The target is an HD domain-containing protein from Actinomycetes: MAMTVDTARDLARTLVGEMGRRWEHVQAVGQRAEELGDCCDLPEHVIVAAWLHDVGYAPPLVSTHLHALDGAQFLSQEGAPDEVVRLVGWHTGAQFEADERGLVAEWSIIPEPQLVGLDALTMIDLSTGPDGAPMVDTARLAEILRRYSEDDPVHRAVERSAPALLAASRRAKDRLGLPQDWPICS

The starting minibinder is: GKATFEEVYAFIDKLKEILKNASKTIQEEAEMGFDLFILLQKEKGLGYISLSAVKSFKKMLLGAYGLNKSEAYPEVVKAFDEFIKKVENN

Structure prediction before any mutation:
């Protein structure tokens, strides 16, 4: 399947466009990725993955309740490019959430994406609040840890993954020539 | 069951010394974990760091990529267990 930024945006709108704050978040992530494509050579497949990263929240796609896995499996079935599938499946510490949910065997069928693209997607996702507002990555992680109870697998996953996610975000900002407090005061 | 920020800073310095010969990746992720943990504890505004927070810190730091295969791993675990025991007795 040909997958352009336009088709990814249209697919994301179709799948999560009526999900309120979720749609605001997805739009902000996708739009920031497009801006980085324009200014900073972010590859098109990372922009596509940014638009599609949360499609696994769409009610028809929910299967395991691990949205990275559900989204990646859908995109694979639809014939999306392998690297897009891998980026969506691994986004923002998905391996840690898979472990906390007892889904490692199911999730492990998704091959690892290229690190450069995964770091960039992690940075953009962590720069974007749950309603799309810009946030510094440390503030975003703190917000997640406050919002989800300690008994929630998301809380436990972020607790364990936060150092790796911050390191990924830092690497991406360095590579793209962005200040470490991006997207706040550029 | 409480630690002062000074005690936790001293413990972090000990962890940095244990990790000085670890890979650059392990050292980078550990530093991110140190900084985030301190930020979270300051945000709580309690003026101290609870035992449960120290246990959470252990989970966060041991998540650093490759640490469980590093030669430093037994020393990090031992240092955490000793510090946790000290905080339990405070």
């Amino acid at each position: 399947m040909a997958m352009t930024v336009d088709t990814a945006r249209d697919l994301a709108r179709t799948l999560v466009g009526e999900m309120g704050r979720r749609w605001e978040h997805v739009q902000a992530v996708g739009q920031r990725a497009e801006e980085l494509g324009d200014c900073c050579d972010l590859p098109e497949h990372v922009i596509v993955a940014a638009w599609l990263h949360d499609v696994g929240y769409a009610p028809p796609l929910v299967s395991t309740h691990l949205h990275a896995l559900d989204g990646a499996q859908f995109l694979s079935q639809e014939g999306a490019p392998d690297e897009v599938v891998r980026l969506v499946g691994w986004h923002t510490g998905a391996q840690f959430e898979a472990d906390e949910r007892g889904l490692v065997a199911e999730w492990s069928i998704i091959p690892e994406p290229q690190l450069v693209g995964l770091d960039a997607l992690t940075m953009i996702d962590l720069s974007t609040g749950p309603d799309g507002a810009p946030m510094v990555d440390t503030a975003r992680l703190a917000e997640i840890l406050r919002r989800y109870s300690e008994d929630d697998p998301v809380h436990r996953a972020v607790e364990r993954s936060a150092p790796a996610l911050l390191a990924a975000s830092r690497r991406a900002k360095d590579r793209l020539g962005l200040p470490q407090d991006w997207p706040i005061c550029s | 069951g409480k630690a002062t920020f000074e005690e936790v800073y001293a413990f972090i310095d000990k962890l940095k010394e244990i990790l000085k010969n670890a890979s650059k990746t392990i050292q980078e992720e550990a530093e991110m974990g140190f900084d985030l943990f301190i930020l979270l504890q300051k945000e709580k505004g309690l003026g101290y760091i609870s035992l449960s927070a120290v246990k959470s810190f252990k989970k966060m730091l041991l998540g650093a990529y490759g640490l469980n295969k590093s030669e430093a791993y037994p020393e990090v675990v031992k240092a955490f267990d000793e510090f946790i025991k000290k905080v339990e007795n405070n």

The structures and outcomes described here are all model predictions, and none has been checked by experiment.

What happens if the binder takes E43M and S56Y together? Computed binding drops sharply. In the starting design, E43 on binder helix 2 forms a salt bridge with target R146, and S56 on helix 3 hydrogen-bonds to target E159. Methionine has no charge and tyrosine is much larger than serine, so both links may be lost, but the variant has no reliable pose to confirm this.

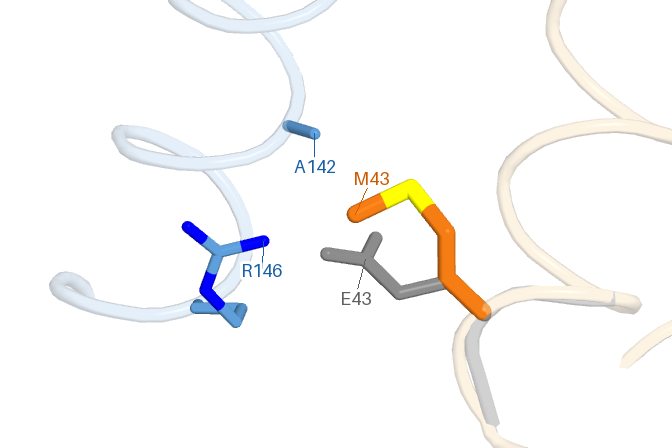
E43M is overlaid on the earlier pose, with the old side chain gray, the new one orange, and target A142 and R146 blue. These views use one predicted model apiece and draw its polar contacts as dashes; the description keeps to bonds found in a majority of the models.

How do two asparagines, E43N and M60N, fare? The calculation strongly disfavors them and cannot place the binder with confidence. Asparagine is too short and neutral to reproduce the salt bridge, and it is a polar substitute for binder M60, which lies against the nonpolar ring of target P163. Either swap could be responsible.

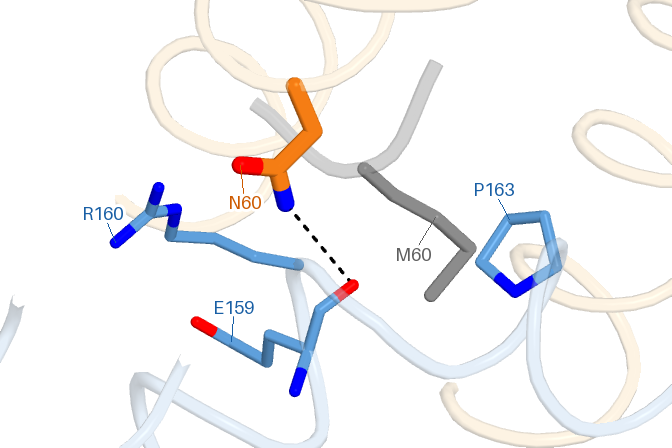
M60N is shown with target E159, R160 and P163.

What about arginines at the same positions, E43R and M60R? Computed binding goes far down, leaving no dependable pose. Binder R43 would presumably repel target R146, while R60 would bring a charge to the spot where methionine meets target P163.

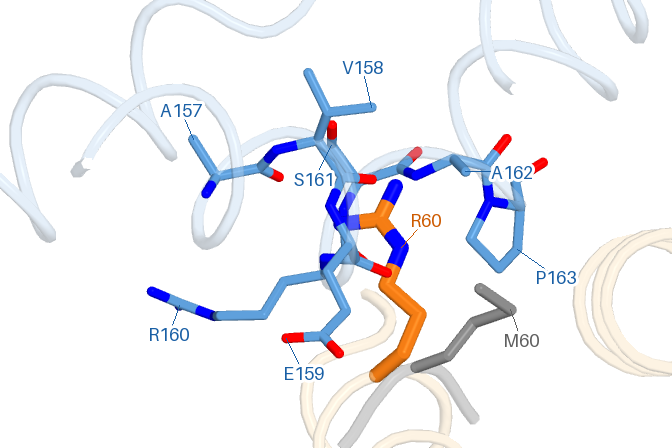
M60R is laid onto the earlier pose beside target residues A157 through P163.

What does the single swap A64V do? It is disfavored by the calculation. A64 sits in a binder loop and makes no lasting contact with the target. The valine variant has no well-defined pose, so the contacts do not explain the loss.

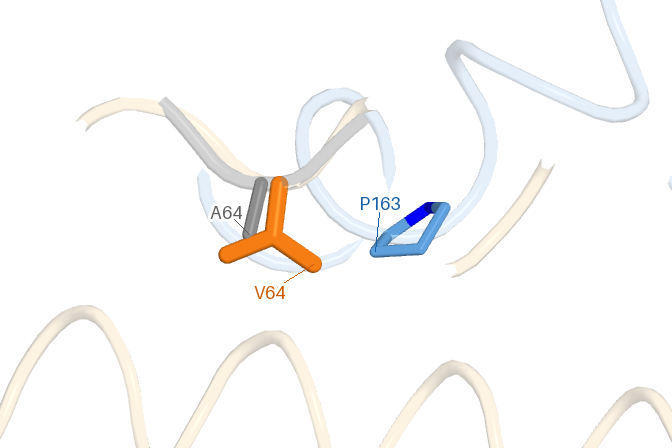
A64V is shown near target P163.

How does the binder respond to M32E, G33W and S56H? Computed binding falls steeply, and the placement becomes uncertain. Binder M32, on helix 2, rests against target P163, L166 and R170, a largely nonpolar patch that may suit glutamate poorly. Neighboring G33 only grazes target P163 and may have no room for tryptophan, while histidine could disturb the hydrogen bond to target E159.

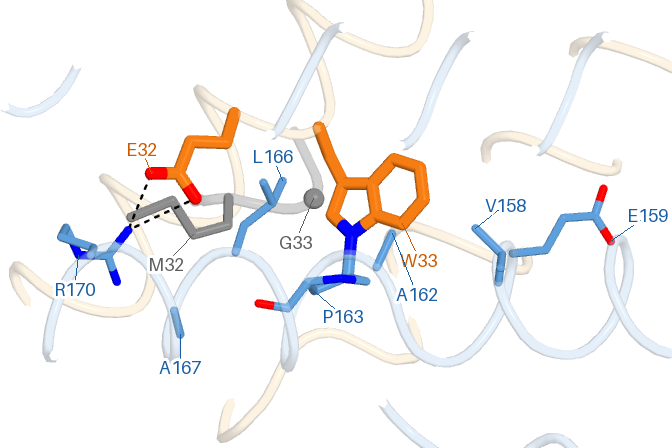
M32E and G33W are shown with target residues including E159, P163, L166 and R170.

What if T25E is paired with S56A? The pair is heavily disfavored, and no trustworthy pose emerges. T25, on binder helix 2, has no consistent target contact, whereas S56A removes the hydroxyl that bonds to target E159. That lost bond is a plausible cause, although the added glutamate may also matter.

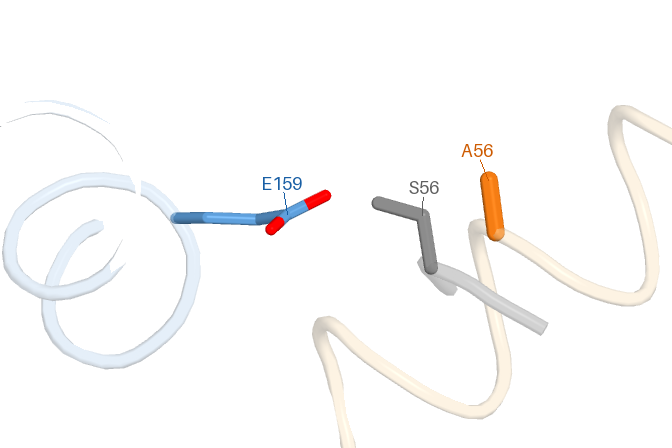
S56A is shown beside target E159.

How does E43W fare by itself? Computed binding goes down by a wide margin, with no settled pose. Tryptophan offers a broad surface but cannot form a salt bridge with target R146. Together with the other swaps at binder position 43, this suggests that the negative charge is valuable.

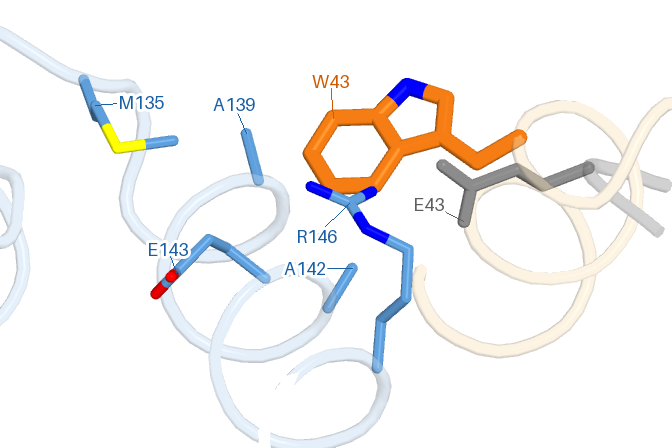
E43W is shown with target residues including A142, E143 and R146.

What comes of L36F, in the middle of binder helix 2? It is strongly favored by the calculation and becomes the best design so far. Leucine contacts only target L166, but phenylalanine also reaches target T138, L141, L145 and A162. Its flat ring appears to fill a mostly hydrophobic pocket between target helices that leucine leaves partly empty. The next variant starts from this design.

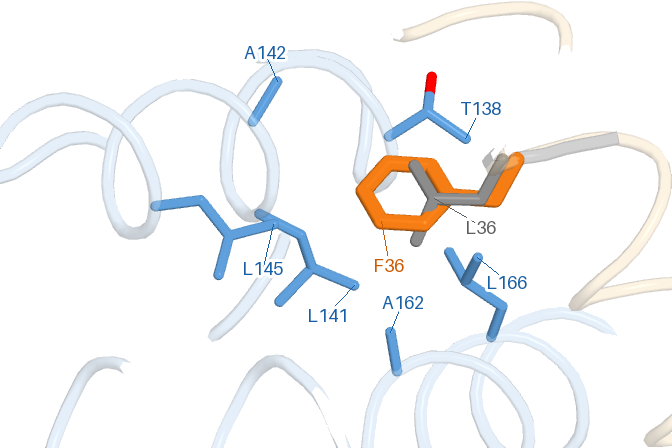
L36F is shown among target T138, L141, A142, L145, A162 and L166.

What does a larger ring, F36W, do there? Computed binding drops sharply. Tryptophan keeps the phenylalanine's partners and adds target A142, and binder L40 gains contact with target L145. However, binder M32 loses target P163, and binder K59 loses target E159. The extra bulk may shift the binder, so that local gains come at a cost elsewhere. F36 stays.

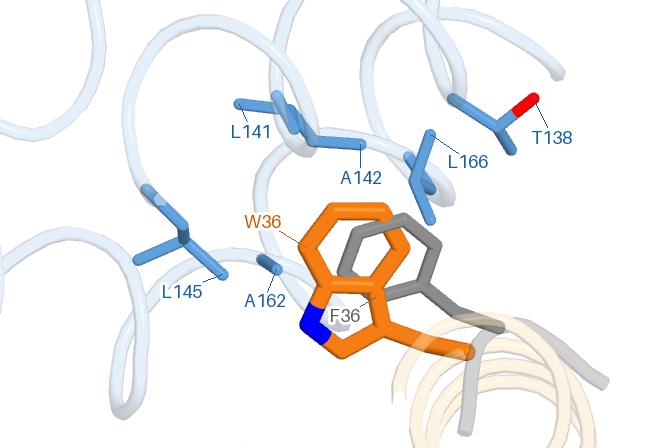
F36W is shown among target T138, L141, A142, L145, A162 and L166.

How do L39E, K44S and G63S work together? The calculation disfavors them. Binder L39 only brushes target T138, whereas glutamate hydrogen-bonds to it. On helix 3, serine rests against target R160, where glycine lightly touches target F96 and R160. Binder position 44 has no steady contact either way. These contacts do not explain the decline, though taking polar groups out of water may cost more than they return.

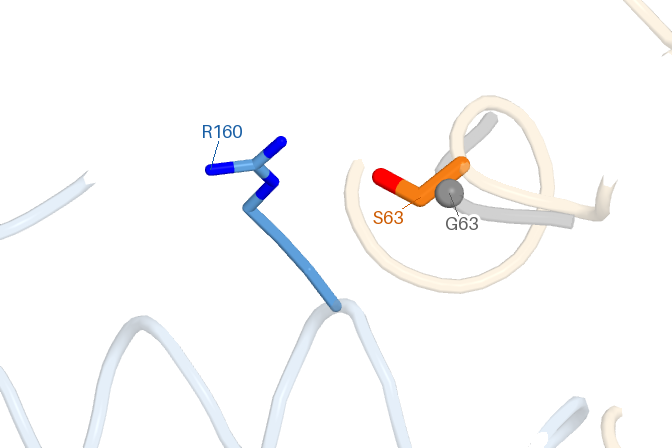
G63S is shown beside target R160.

What is the effect of E29G on binder helix 2? Computed binding falls a long way. Glutamate lies against target P163 and A164, probably through the carbon part of its side chain, while glycine keeps only a faint touch on P163. Binder L40 gains target L145, but this evidently does not compensate. Glycine's flexibility may also weaken the helix.

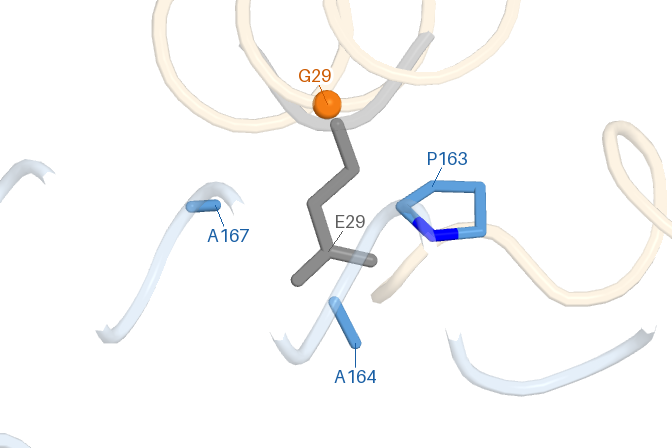
E29G is shown with target P163, A164 and A167.

What follows from combining F36L, L40F and K59D? The variant is strongly disfavored and cannot be positioned reliably. It gives up the ring at binder position 36, and a ring at position 40, where leucine meets target A142, does not rescue it. Aspartate also puts a negative charge where binder K59 touches target E159, which could cause repulsion.

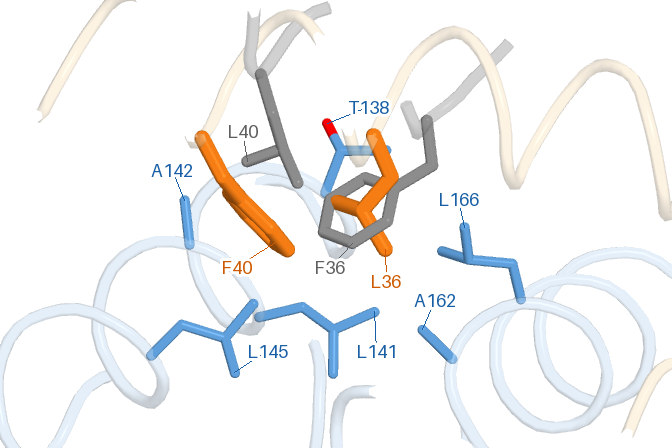
F36L and L40F are shown with target residues including L141, A142, L145 and L166.

And what about F36I, L40Y and M60R? Computed binding again goes far down, without a credible pose. Isoleucine probably cannot span the pocket as phenylalanine does, tyrosine may crowd target A142, and arginine replaces the methionine against target P163. Their separate effects are unknown.

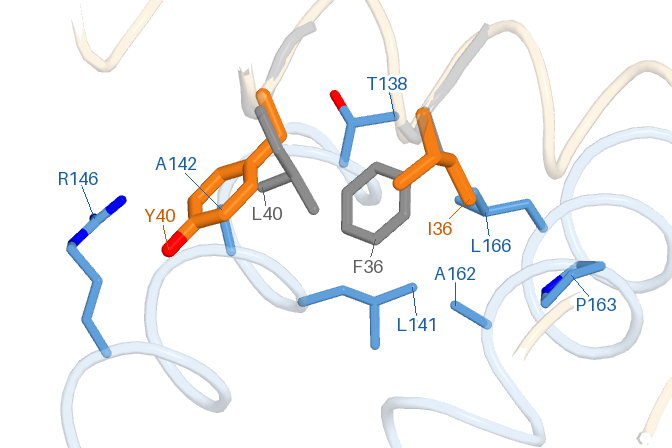
F36I and L40Y are overlaid on the earlier pose, with target residues including T138, A142, R146 and L166.

Does L39M make a difference? Computed binding is essentially unchanged, so L39 stays. Methionine on binder helix 2 settles against target T138, which leucine only skims. A fuller contact at this spot seems to add little.

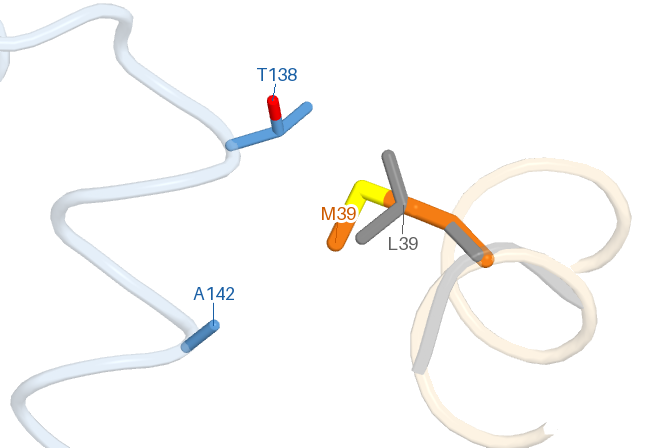
L39M is shown with target T138 and A142.

How does the pair E29K and M32S fare? The calculation strongly disfavors it. Lysine retains glutamate's contacts with target P163 and A164, but reverses the charge. Serine still reaches target P163 and L166, but loses A167 and R170. Reduced nonpolar coverage at binder position 32 is a reasonable explanation, though the charge reversal could contribute.

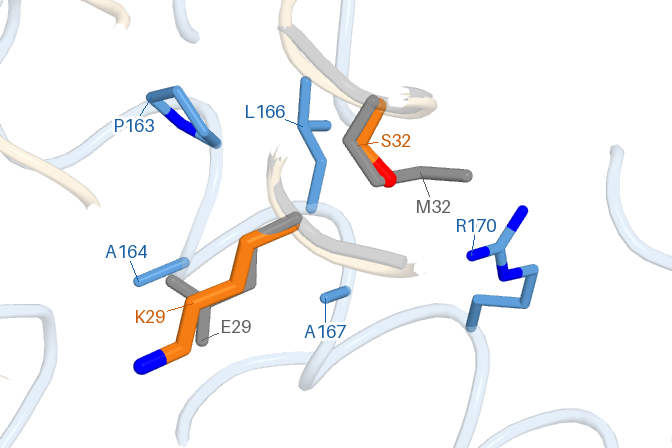
E29K and M32S are shown with target P163, A164, L166, A167 and R170.

What happens with M32L and K59R? Computed binding goes up, and both swaps join F36 in the best design so far. On binder helix 3, arginine keeps lysine's contact with target E159 and adds a salt bridge to it. Leucine stays against target L166 and A167 while giving up P163 and R170. Elsewhere, binder E29 gains target A167, and binder L40 gains target L145. The charge pair, a snugger fit or both could account for the gain.

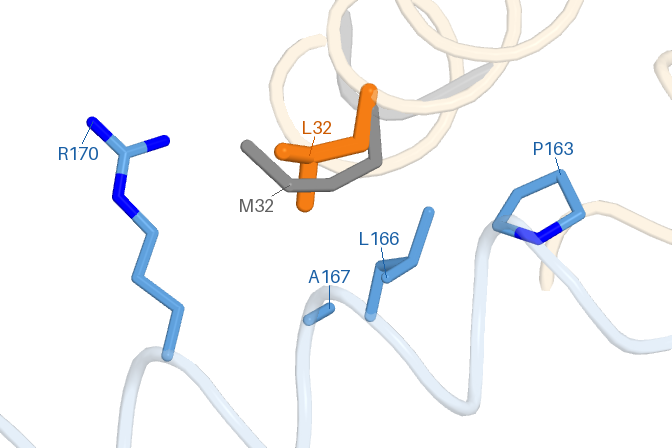
M32L is shown with target P163, L166, A167 and R170.

What do E29T, A64V and Y65P do to this design? They are favored by the calculation and are all kept. Threonine holds on to target P163 and A167 but lets go of A164. Both binder loop positions, previously without steady contacts, now engage: V64 meets target P163, and P65 meets target A164. A64V alone is disfavored in the starting design, so its effect may depend on its surroundings, or the other swaps may outweigh it. Proline could help shape the loop, but no variant isolates that effect.

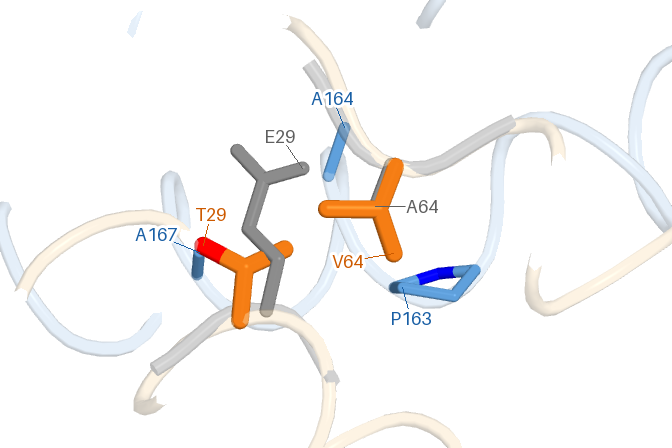
E29T and A64V are shown with target P163, A164 and A167.

The best design overall carries E29T, M32L, L36F, K59R, A64V and Y65P. Its computed binding is far above that of the starting design, and its interface is predicted with confidence.

Its sequence is: GKATFEEVYAFIDKLKEILKNASKTIQETAELGFDFFILLQKEKGLGYISLSAVKSFKRMLLGVPGLNKSEAYPEVVKAFDEFIKKVENN

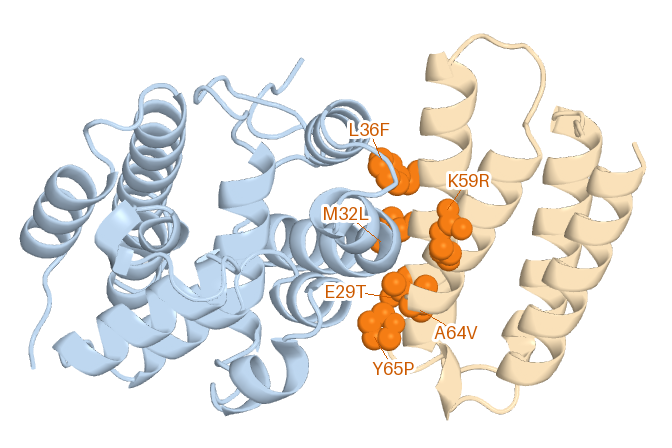
The whole final complex is shown with the target pale blue, the binder pale orange, and side chains that differ from the start as orange spheres.

For this target, the predictions favor a hydrophobic center flanked by matched charges. The clearest preference is for phenylalanine at binder position 36, among target T138, L141, L145, A162 and L166, where leucine seems too small and tryptophan too large. Beside it, binder L32 covers target L166 and A167, and binder L40 covers target A142 and L145. Binder T29, M60, V64 and P65 supply mostly nonpolar surface around target P163, A164 and A167.

At the flanks, the predictions favor an acidic side chain at binder position 43 facing target R146, with a small hydrogen-bond donor at 56 and arginine at 59 facing target E159. They disfavor giving up E43 or placing glycine at 29. On less direct evidence, drawn from combined swaps, they also argue against polar or charged residues at 32 and 60, bulky rings at 33 and 40, replacing S56, and an acid at 59.